A leucine on a helix of the Streptomyces disulfide bond formation protein DsbA lay at the heart of this target's site, with charged side chains nearby. A 69-residue minibinder faced it with two helices. The structures and binding outcomes described here were all computational estimates, and none was measured.

Target sequence: MNASAAPGPTGPARPVLDVWCDLQCSDCATALTDVRALRERYGDRLEIRLRHFPLAKHKHAYAAAQAAEEAAGQGQGWPYAEAVLARAEELGKGGEKVLLDVAGKLGLDAEEIDTALIDGRHLLAVDADEAEGKAIGVTGTPTYVIGGERLDGGKSQEGLRARIEEITDRLLAGDGSTAG

Starting binder: MSRRERRLRLSLERYAEVLERQGASFDAPPEAREAYEEALEAYQRYMSQQGYEVTEEMMKEAERERRRR

Backbone model:
Amino acid sequence: MNASAAPGPTGPARPVLDVWCDLQCSDCATALTDVRALRERYGDRLEIRLRHFPLAKHKHAYAAAQAAEEAAGQGQGWPYAEAVLARAEELGKGGEKVLLDVAGKLGLDAEEIDTALIDGRHLLAVDADEAEGKAIGVTGTPTYVIGGERLDGGKSQEGLRARIEEITDRLLAGDGSTAG
Amino acid sequence: MSRRERRLRLSLERYAEVLERQGASFDAPPEAREAYEEALEAYQRYMSQQGYEVTEEMMKEAERERRRR
């Protein structure tokens, strides 16, 4: 249907990059360089969404995902997730204390984050992300999805940002309908 | 009692409230049963990662205590 966008100066629907992450995963911490570069290049023209995929082997990843959901509700989802990833080794050792310290340093309501970890209000949202990730073939983190294409970003990041940029540029130009 | 035990009781009480807000309960009608079971399993899995064993009976009791007020 070619009526998906408003006429005039509004462009096509904004492309979405889903980034499937485990917040205790060092490979996801490494991926932040590319996420930041993409954010800088595209600004509001590309939506970058954090999708939770806490790996069973990471004792505190599930709690970190919930804390990030609460932080997102306070308007700072990505800043919180990035700060937690920057301290992923520390998170593995210190657990929830690290999650609350990150919240405090960002000026978030750390008491509400602690409450959210106690009452489990975000458990189902995290589980829904994990289930969707499994359904589309995510087996490790980070994994990127954009334009219907899944890109595995494990330890090898070479060429990955360039591919994401290629897909993003195609979507922004409307080439999804094949312009030549 | 211990700090861990107090945290467990608080967690159960608060999750019972979360379930109630979502229309899930141990006595949910058949059409809502699967949603309740998923919510309970998610909670049990999370609490196990935190070092707590949560049984369905413990959650049912927390839900009943909320109703008694």
């Amino acid at each position: 249907m070619n009526a998906s966008a408003a006429p005039g100066p509004t462009g096509p629907a904004r492309p979405v990059l889903d980034v499937w992450c485990d917040l205790q995963c060092s490979d996801c911490a490494t991926a932040l360089t590319d996420v930041r570069a993409l954010r800088e290049r595209y600004g509001d023209r590309l939506e970058i969404r954090l999708r939770h995929f806490p790996l069973a082997k990471h004792k505190h990843a599930y709690a970190a995902a919930q804390a990030a959901e609460e932080a997102a509700g306070q308007g700072q989802g990505w800043p919180y997730a990035e700060a937690v990833l920057a301290r992923a080794e520390e998170l593995g050792k210190g657990g929830e204390k690290v999650l609350l310290d990150v919240a405090g340093k960002l000026g978030l309501d750390a008491e509400e984050i602690d409450t959210a970890l106690i009452d489990g209000r975000h458990l189902l949202a995290v589980d829904a992300d994990e289930a969707e990730g499994k359904a589309i073939g995510v087996t490790g983190t980070p994994t990127y999805v954009i334009g219907g294409e899944r890109l595995d970003g494990g330890k090898s990041q070479e060429g990955l940002r360039a591919r994401i940029e290629e897909i993003t540029d195609r979507l922004l130009a409307g080439d999804g309908s094949t312009a030549g | 009692m211990s700090r861990r035990e107090r945290r467990l009781r608080l967690s159960l009480e608060r999750y019972a409230e979360v379930l109630e807000r979502q229309g899930a309960s141990f006595d949910a009608p058949p059409e809502a049963r699967e949603a309740y079971e998923e919510a309970l399993e998610a909670y049990q899995r999370y609490m196990s990662q935190q070092g707590y064993e949560v049984t369905e009976e413990m959650m049912k009791e927390a839900e009943r205590e909320r109703r008694r007020r």

That leucine was the target's Leu123. Below, residues numbered 50 or lower belong to the binder, and higher ones to the target. Each variant was compared with the parent sequence, the best design up to that point.

## Variant 1

The replacements were p.Arg14Val, p.Arg45Phe, p.Tyr46Glu and p.Gln50Ile. Arg14 had rested against the target's Thr115 and Asp119, Arg45 formed a salt bridge with Asp127, and Gln50 grazed Glu96. Tyr46 nestled among Tyr62, Ala63, Gln66 and Leu123, hydrogen-bonding to the Leu117 backbone.

The modelled interface deteriorated sharply, and no reliable pose emerged. Losing the salt bridge while putting a carboxylate in an aromatic ring's place was probably costly.

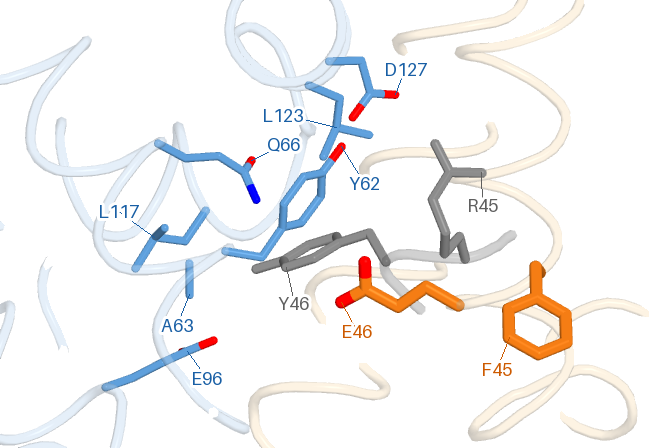
Replacements p.Tyr46Glu and p.Arg45Phe, laid onto the parent's pose near Tyr62, Leu123 and Asp127, with old side chains gray, new ones orange and target residues blue. Here and below, any dashes link polar atoms that lie close in one sampled model; the text counts only contacts that most of the models share.

## Variant 2

This variant combined p.Tyr15Leu, p.Gln22Leu, p.Ala42Val and p.Gln50Met. Tyr15 had lain against the target's Gly120 and Leu123. The others made glancing contacts: Gln22 with Leu124, Ala42 with Leu123, Leu124 and Asp127, and Gln50 with Glu96.

It was predicted to bind worse. Its placement was uncertain, so contacts could not explain why, though branched valine may have crowded position 42.

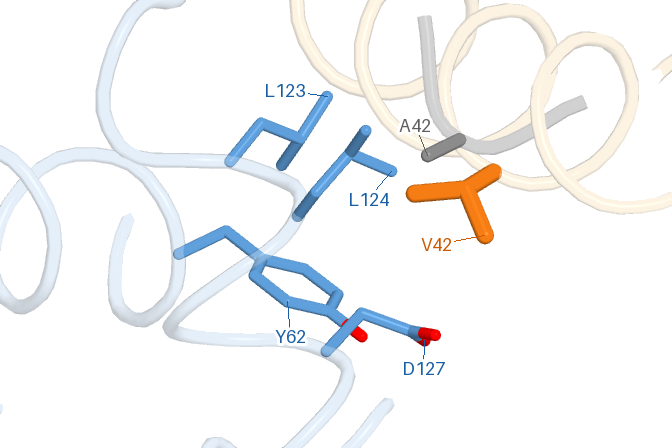
Replacement p.Ala42Val beside the target's Leu123, Leu124 and Asp127.

## Variant 3

Next came p.Arg7Lys, p.Val18Ile, p.Arg45Lys and p.Tyr46Phe. Arg7 had paired with the target's Glu96 and touched Ile118, while Val18 met Asp119 and Arg121. Arg45 held Asp127, and Tyr46 bonded to Leu117.

The set was predicted to destabilize the complex and gave no dependable pose. Even conservative replacements remove chemistry: lysine keeps arginine's charge without its forked hydrogen-bonding group, and phenylalanine lacks tyrosine's hydroxyl. Either loss could have mattered.

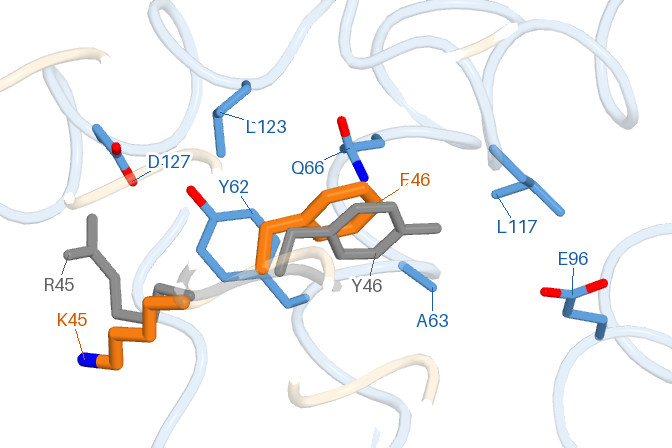
Replacements p.Tyr46Phe and p.Arg45Lys near the target's Tyr62, Leu117 and Asp127.

## Variant 4

Here p.Tyr46Phe accompanied p.Ser11Phe, p.Glu38His and p.Gln49His. Ser11, like Tyr46, had hydrogen-bonded to the target's backbone, in its case at Ile118. Glu38 skimmed Leu124, and Gln49 skimmed Tyr62.

Predicted binding was worse, with no trustworthy pose. Removing the hydroxyls at positions 11 and 46 plausibly broke both backbone bonds.

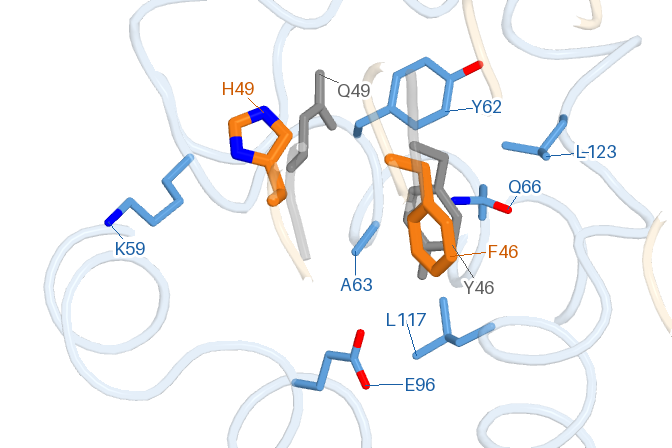
Replacements p.Tyr46Phe and p.Gln49His near the target's Lys59, Tyr62 and Leu117.

## Variant 5

The single replacement p.Gln49Tyr changed a residue that had only brushed the target's Tyr62.

The modelled interface was essentially unchanged in quality. The new ring lay against Ala56 and Tyr62, but this extra contact apparently added little, and the starting sequence remained the parent.

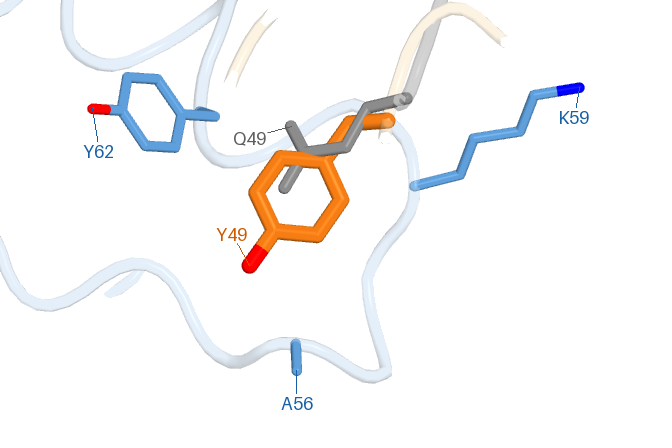
Replacement p.Gln49Tyr beside the target's Ala56, Lys59 and Tyr62.

## Variant 6

The replacements p.Ser11Ile, p.Arg14His and p.Ala42Tyr altered the serine bonded to the target's Ile118, the arginine against Thr115 and Asp119, and the alanine near Leu123.

The modelled interface deteriorated, leaving the pose unresolved. Isoleucine cannot supply serine's side-chain hydrogen bond, histidine is shorter than arginine and usually neutral, and tyrosine may have been too bulky.

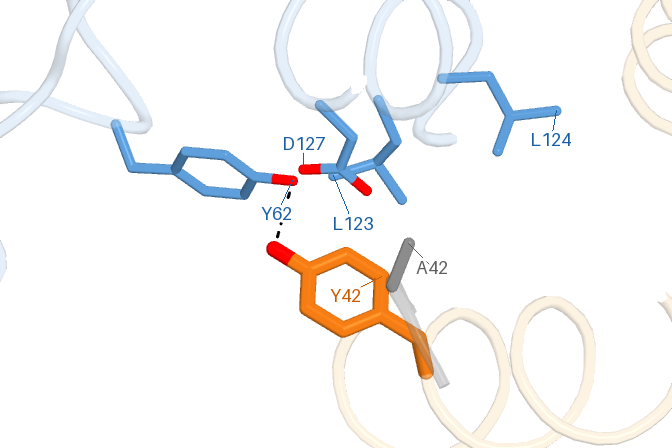
Replacement p.Ala42Tyr near the target's Tyr62, Leu123, Leu124 and Asp127.

## Variant 7

This variant carried p.Arg14Gln, p.Val18Ala, p.Ala39Val and p.Tyr46Gln. Arg14 and Val18 had flanked the target's Asp119, Ala39 touched Leu124, and Tyr46 sat between Tyr62 and Leu123.

It was predicted to bind far worse and could not be placed reliably. Glutamine can hydrogen-bond but lacks tyrosine's broad ring, one likely cost among several.

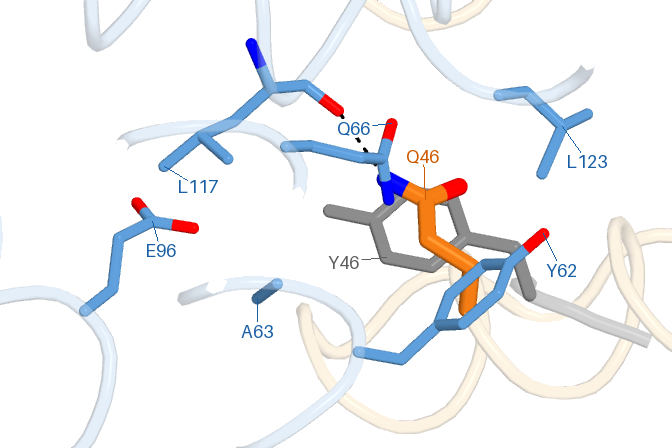
Replacement p.Tyr46Gln among the target's Tyr62, Gln66, Leu117 and Leu123.

## Variant 8

The replacements were p.Tyr15Phe, p.Val18Leu, p.Glu38Leu and p.Gln50Glu. Tyr15 had contacted the target's Gly120 and Leu123, and Val18 its Asp119 and Arg121. Glu38 and Gln50 just reached Leu124 and Glu96, respectively.

The modelled interface improved greatly, making this the parent sequence. Leu18 settled against Gly120 and Arg121, Phe15 only grazed Asp119 and Gly120, and Leu38 lightly touched Leu124. Glu50 lay near Glu96, normally an unfavorable pairing of like charges. These contacts did not readily explain so large a gain. Leucine's preference for helices may have helped, but no replacement could be credited alone.

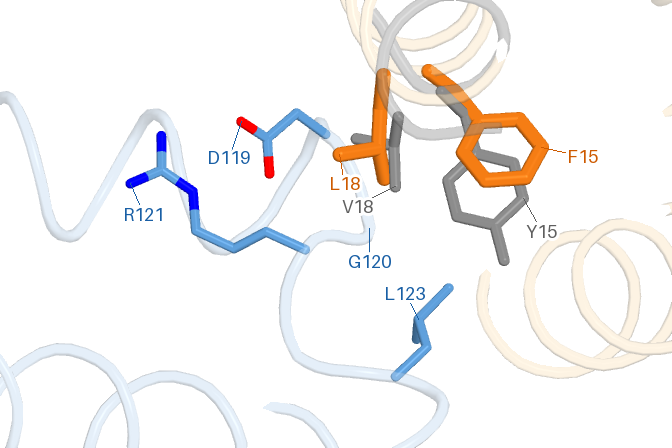
Replacements p.Val18Leu and p.Tyr15Phe near the target's Asp119, Gly120, Arg121 and Leu123.

## Variant 9

In the new parent, p.Arg14Trp, p.Leu18Gln and p.Ala42Asn replaced residues resting on the target's Asp119, on Gly120 and Arg121, and on Leu123, respectively.

Together they were predicted to destabilize the complex severely, and no credible pose remained. A positive charge beside Asp119 was gone and nonpolar contacts had become polar, either of which might have contributed.

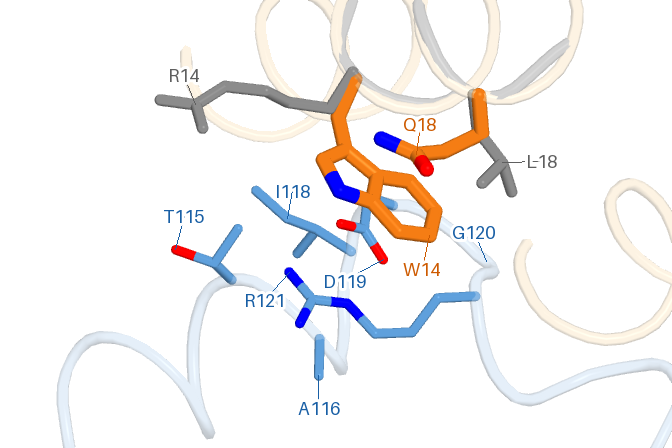
Replacements p.Arg14Trp and p.Leu18Gln, laid onto the parent's pose near the target's Asp119, Gly120 and Arg121.

## Variant 10

The reversion p.Phe15Tyr came with p.Ala39Met and p.Glu50Asn. Phe15 had brushed the target's Asp119 and Gly120, Ala39 had brushed Leu124, and Glu50 sat near Glu96.

Predicted binding fell steeply, without a settled pose. Removing a like-charge pair was evidently not enough to help this combination. Methionine may have crowded position 39, and asparagine suits helices poorly.

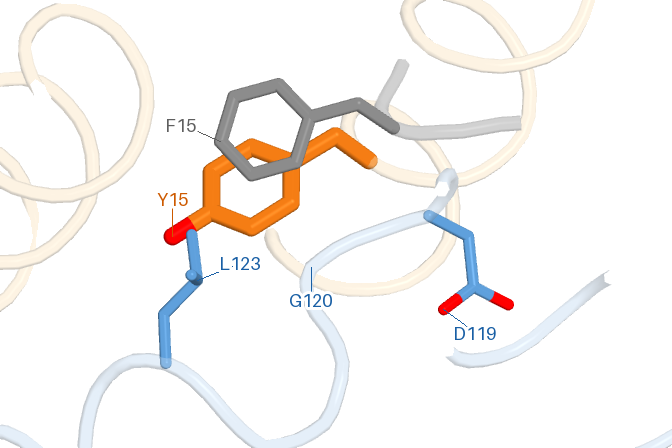
Replacement p.Phe15Tyr near the target's Asp119, Gly120 and Leu123.

## Variant 11

This set comprised p.Leu10Glu, p.Glu37Arg, p.Leu38Arg and p.Tyr46Trp. Leu10 had leaned on the target's Ile118, Glu37 had no lasting contact, Leu38 skimmed Leu124, and Tyr46 held its place by Leu117.

The modelled interface deteriorated markedly, and the binder's position was uncertain. Charges now replaced leucines that had faced nonpolar residues, and tryptophan perhaps fitted tyrosine's niche badly.

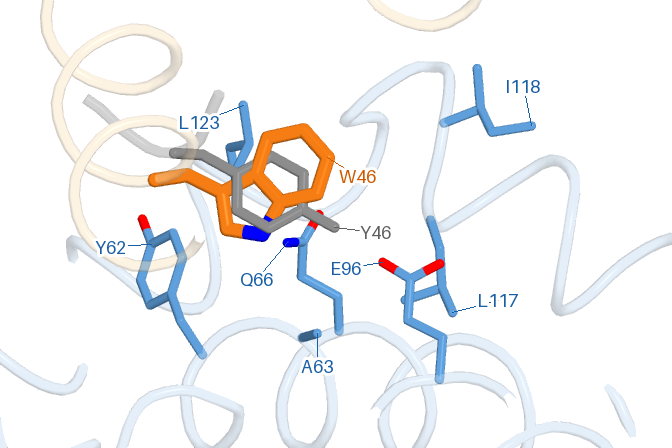
Replacement p.Tyr46Trp among the target's Tyr62, Gln66, Leu117 and Leu123.

## Variant 12

On its own, p.Ala35Leu enlarged a second-helix residue that had made no steady contact with the target.

The replacement was predicted to stabilize the complex and joined the parent sequence. Leu35 just reached the target's Leu124. It may have extended the nonpolar edge of the interface, although so light a contact was only a partial explanation.

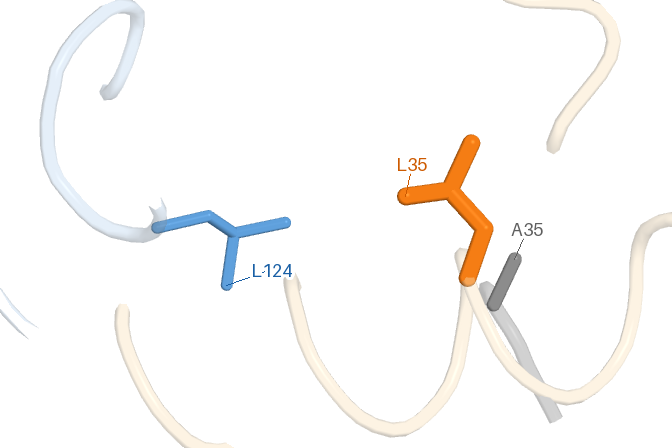
Replacement p.Ala35Leu near the target's Leu124.

## Variant 13

The lone replacement p.Tyr43Phe removed the hydroxyl from a ring lying against the target's Leu123.

Predicted binding stayed about level, and the parent was kept. Phe43 still met Leu123, suggesting that the hydroxyl was dispensable. Gains and losses elsewhere may have balanced: Glu50, for example, gained a hydrogen bond to His60, while Arg7 lost a salt bridge that the parent made with Asp114.

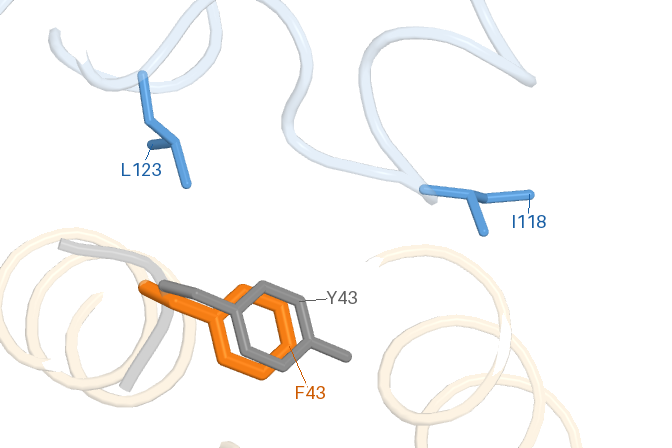
Replacement p.Tyr43Phe near the target's Ile118 and Leu123.

## Variant 14

With p.Gln49Leu, a nonpolar side chain replaced the glutamine that grazed the target's Tyr62.

This variant was predicted to bind worse, although Leu49 made fuller contact with Tyr62. The contacts did not explain the decline. As with tyrosine here earlier, more contact brought no benefit.

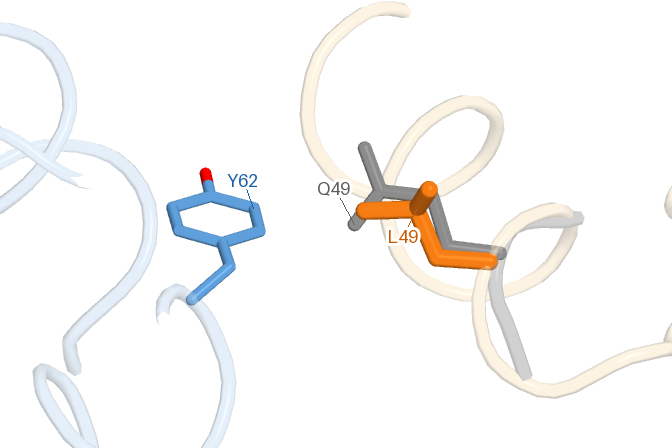
Replacement p.Gln49Leu beside the target's Tyr62.

## Variant 15

Here p.Tyr43Phe, at the Leu123 contact, was joined by p.Phe26Pro in the binder's loop and p.Ala32Gly in its second helix. Neither Phe26 nor Ala32 had steadily touched the target.

The modelled interface improved, and all three replacements were kept. Phe43 stayed against Leu123, while Pro26 and Gly32 made no lasting contact. Arg14 gained contact with Ile118, Arg45 hydrogen-bonded to Tyr62 and Glu50 to His60, but the Arg7–Asp114 bridge and Leu18–Gly120 contact disappeared. Since p.Tyr43Phe alone had been neutral, the distant replacements probably contributed, perhaps by adjusting how the helices sat.

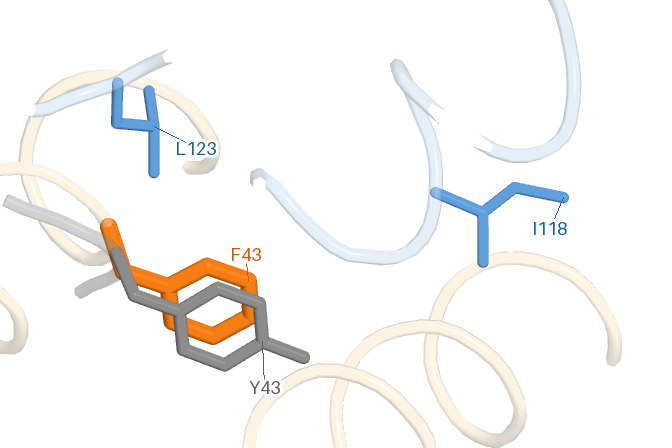
Replacement p.Tyr43Phe near the target's Ile118 and Leu123.

## What the target favors

Variant 15 was the best design overall, predicted to bind far better than the start and with a confidently modelled interface. It carried p.Tyr15Phe, p.Val18Leu, p.Phe26Pro, p.Ala32Gly, p.Ala35Leu, p.Glu38Leu, p.Tyr43Phe and p.Gln50Glu.

Final binder: MSRRERRLRLSLERFAELLERQGASPDAPPEGRELYELALEAFQRYMSQEGYEVTEEMMKEAERERRRR

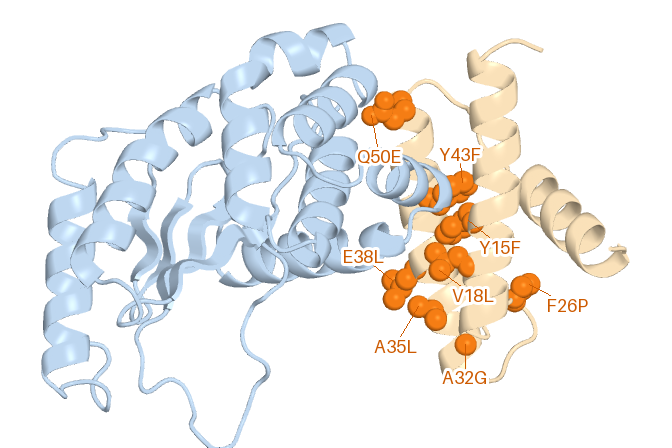
The final complex, with the target pale blue, the binder pale orange and side chains differing from the start shown as orange spheres.

The predictions favored tyrosine at binder position 46, lodged between the target's Tyr62 and Leu123 and hydrogen-bonded to Glu96 and the Leu117 backbone. They favored arginines at 7, 14 and 45, facing Glu96, Asp119 and Asp127, along with Leu10 and a small hydrogen-bonding Ser11 against Ile118. The target's Leu123 suited alanine at 42 and an aromatic ring at 43. Leucine at 35 helped on its own, whereas Phe15, Leu18, Leu38 and Glu50 were supported only as a group.

The predictions argued against leucine at 49, enlarging Ala39 or Ala42, making the contacting leucines polar, and replacing Ser11, Tyr46 or those arginines. Only the first warning rested on an isolated replacement, so the others remained tentative.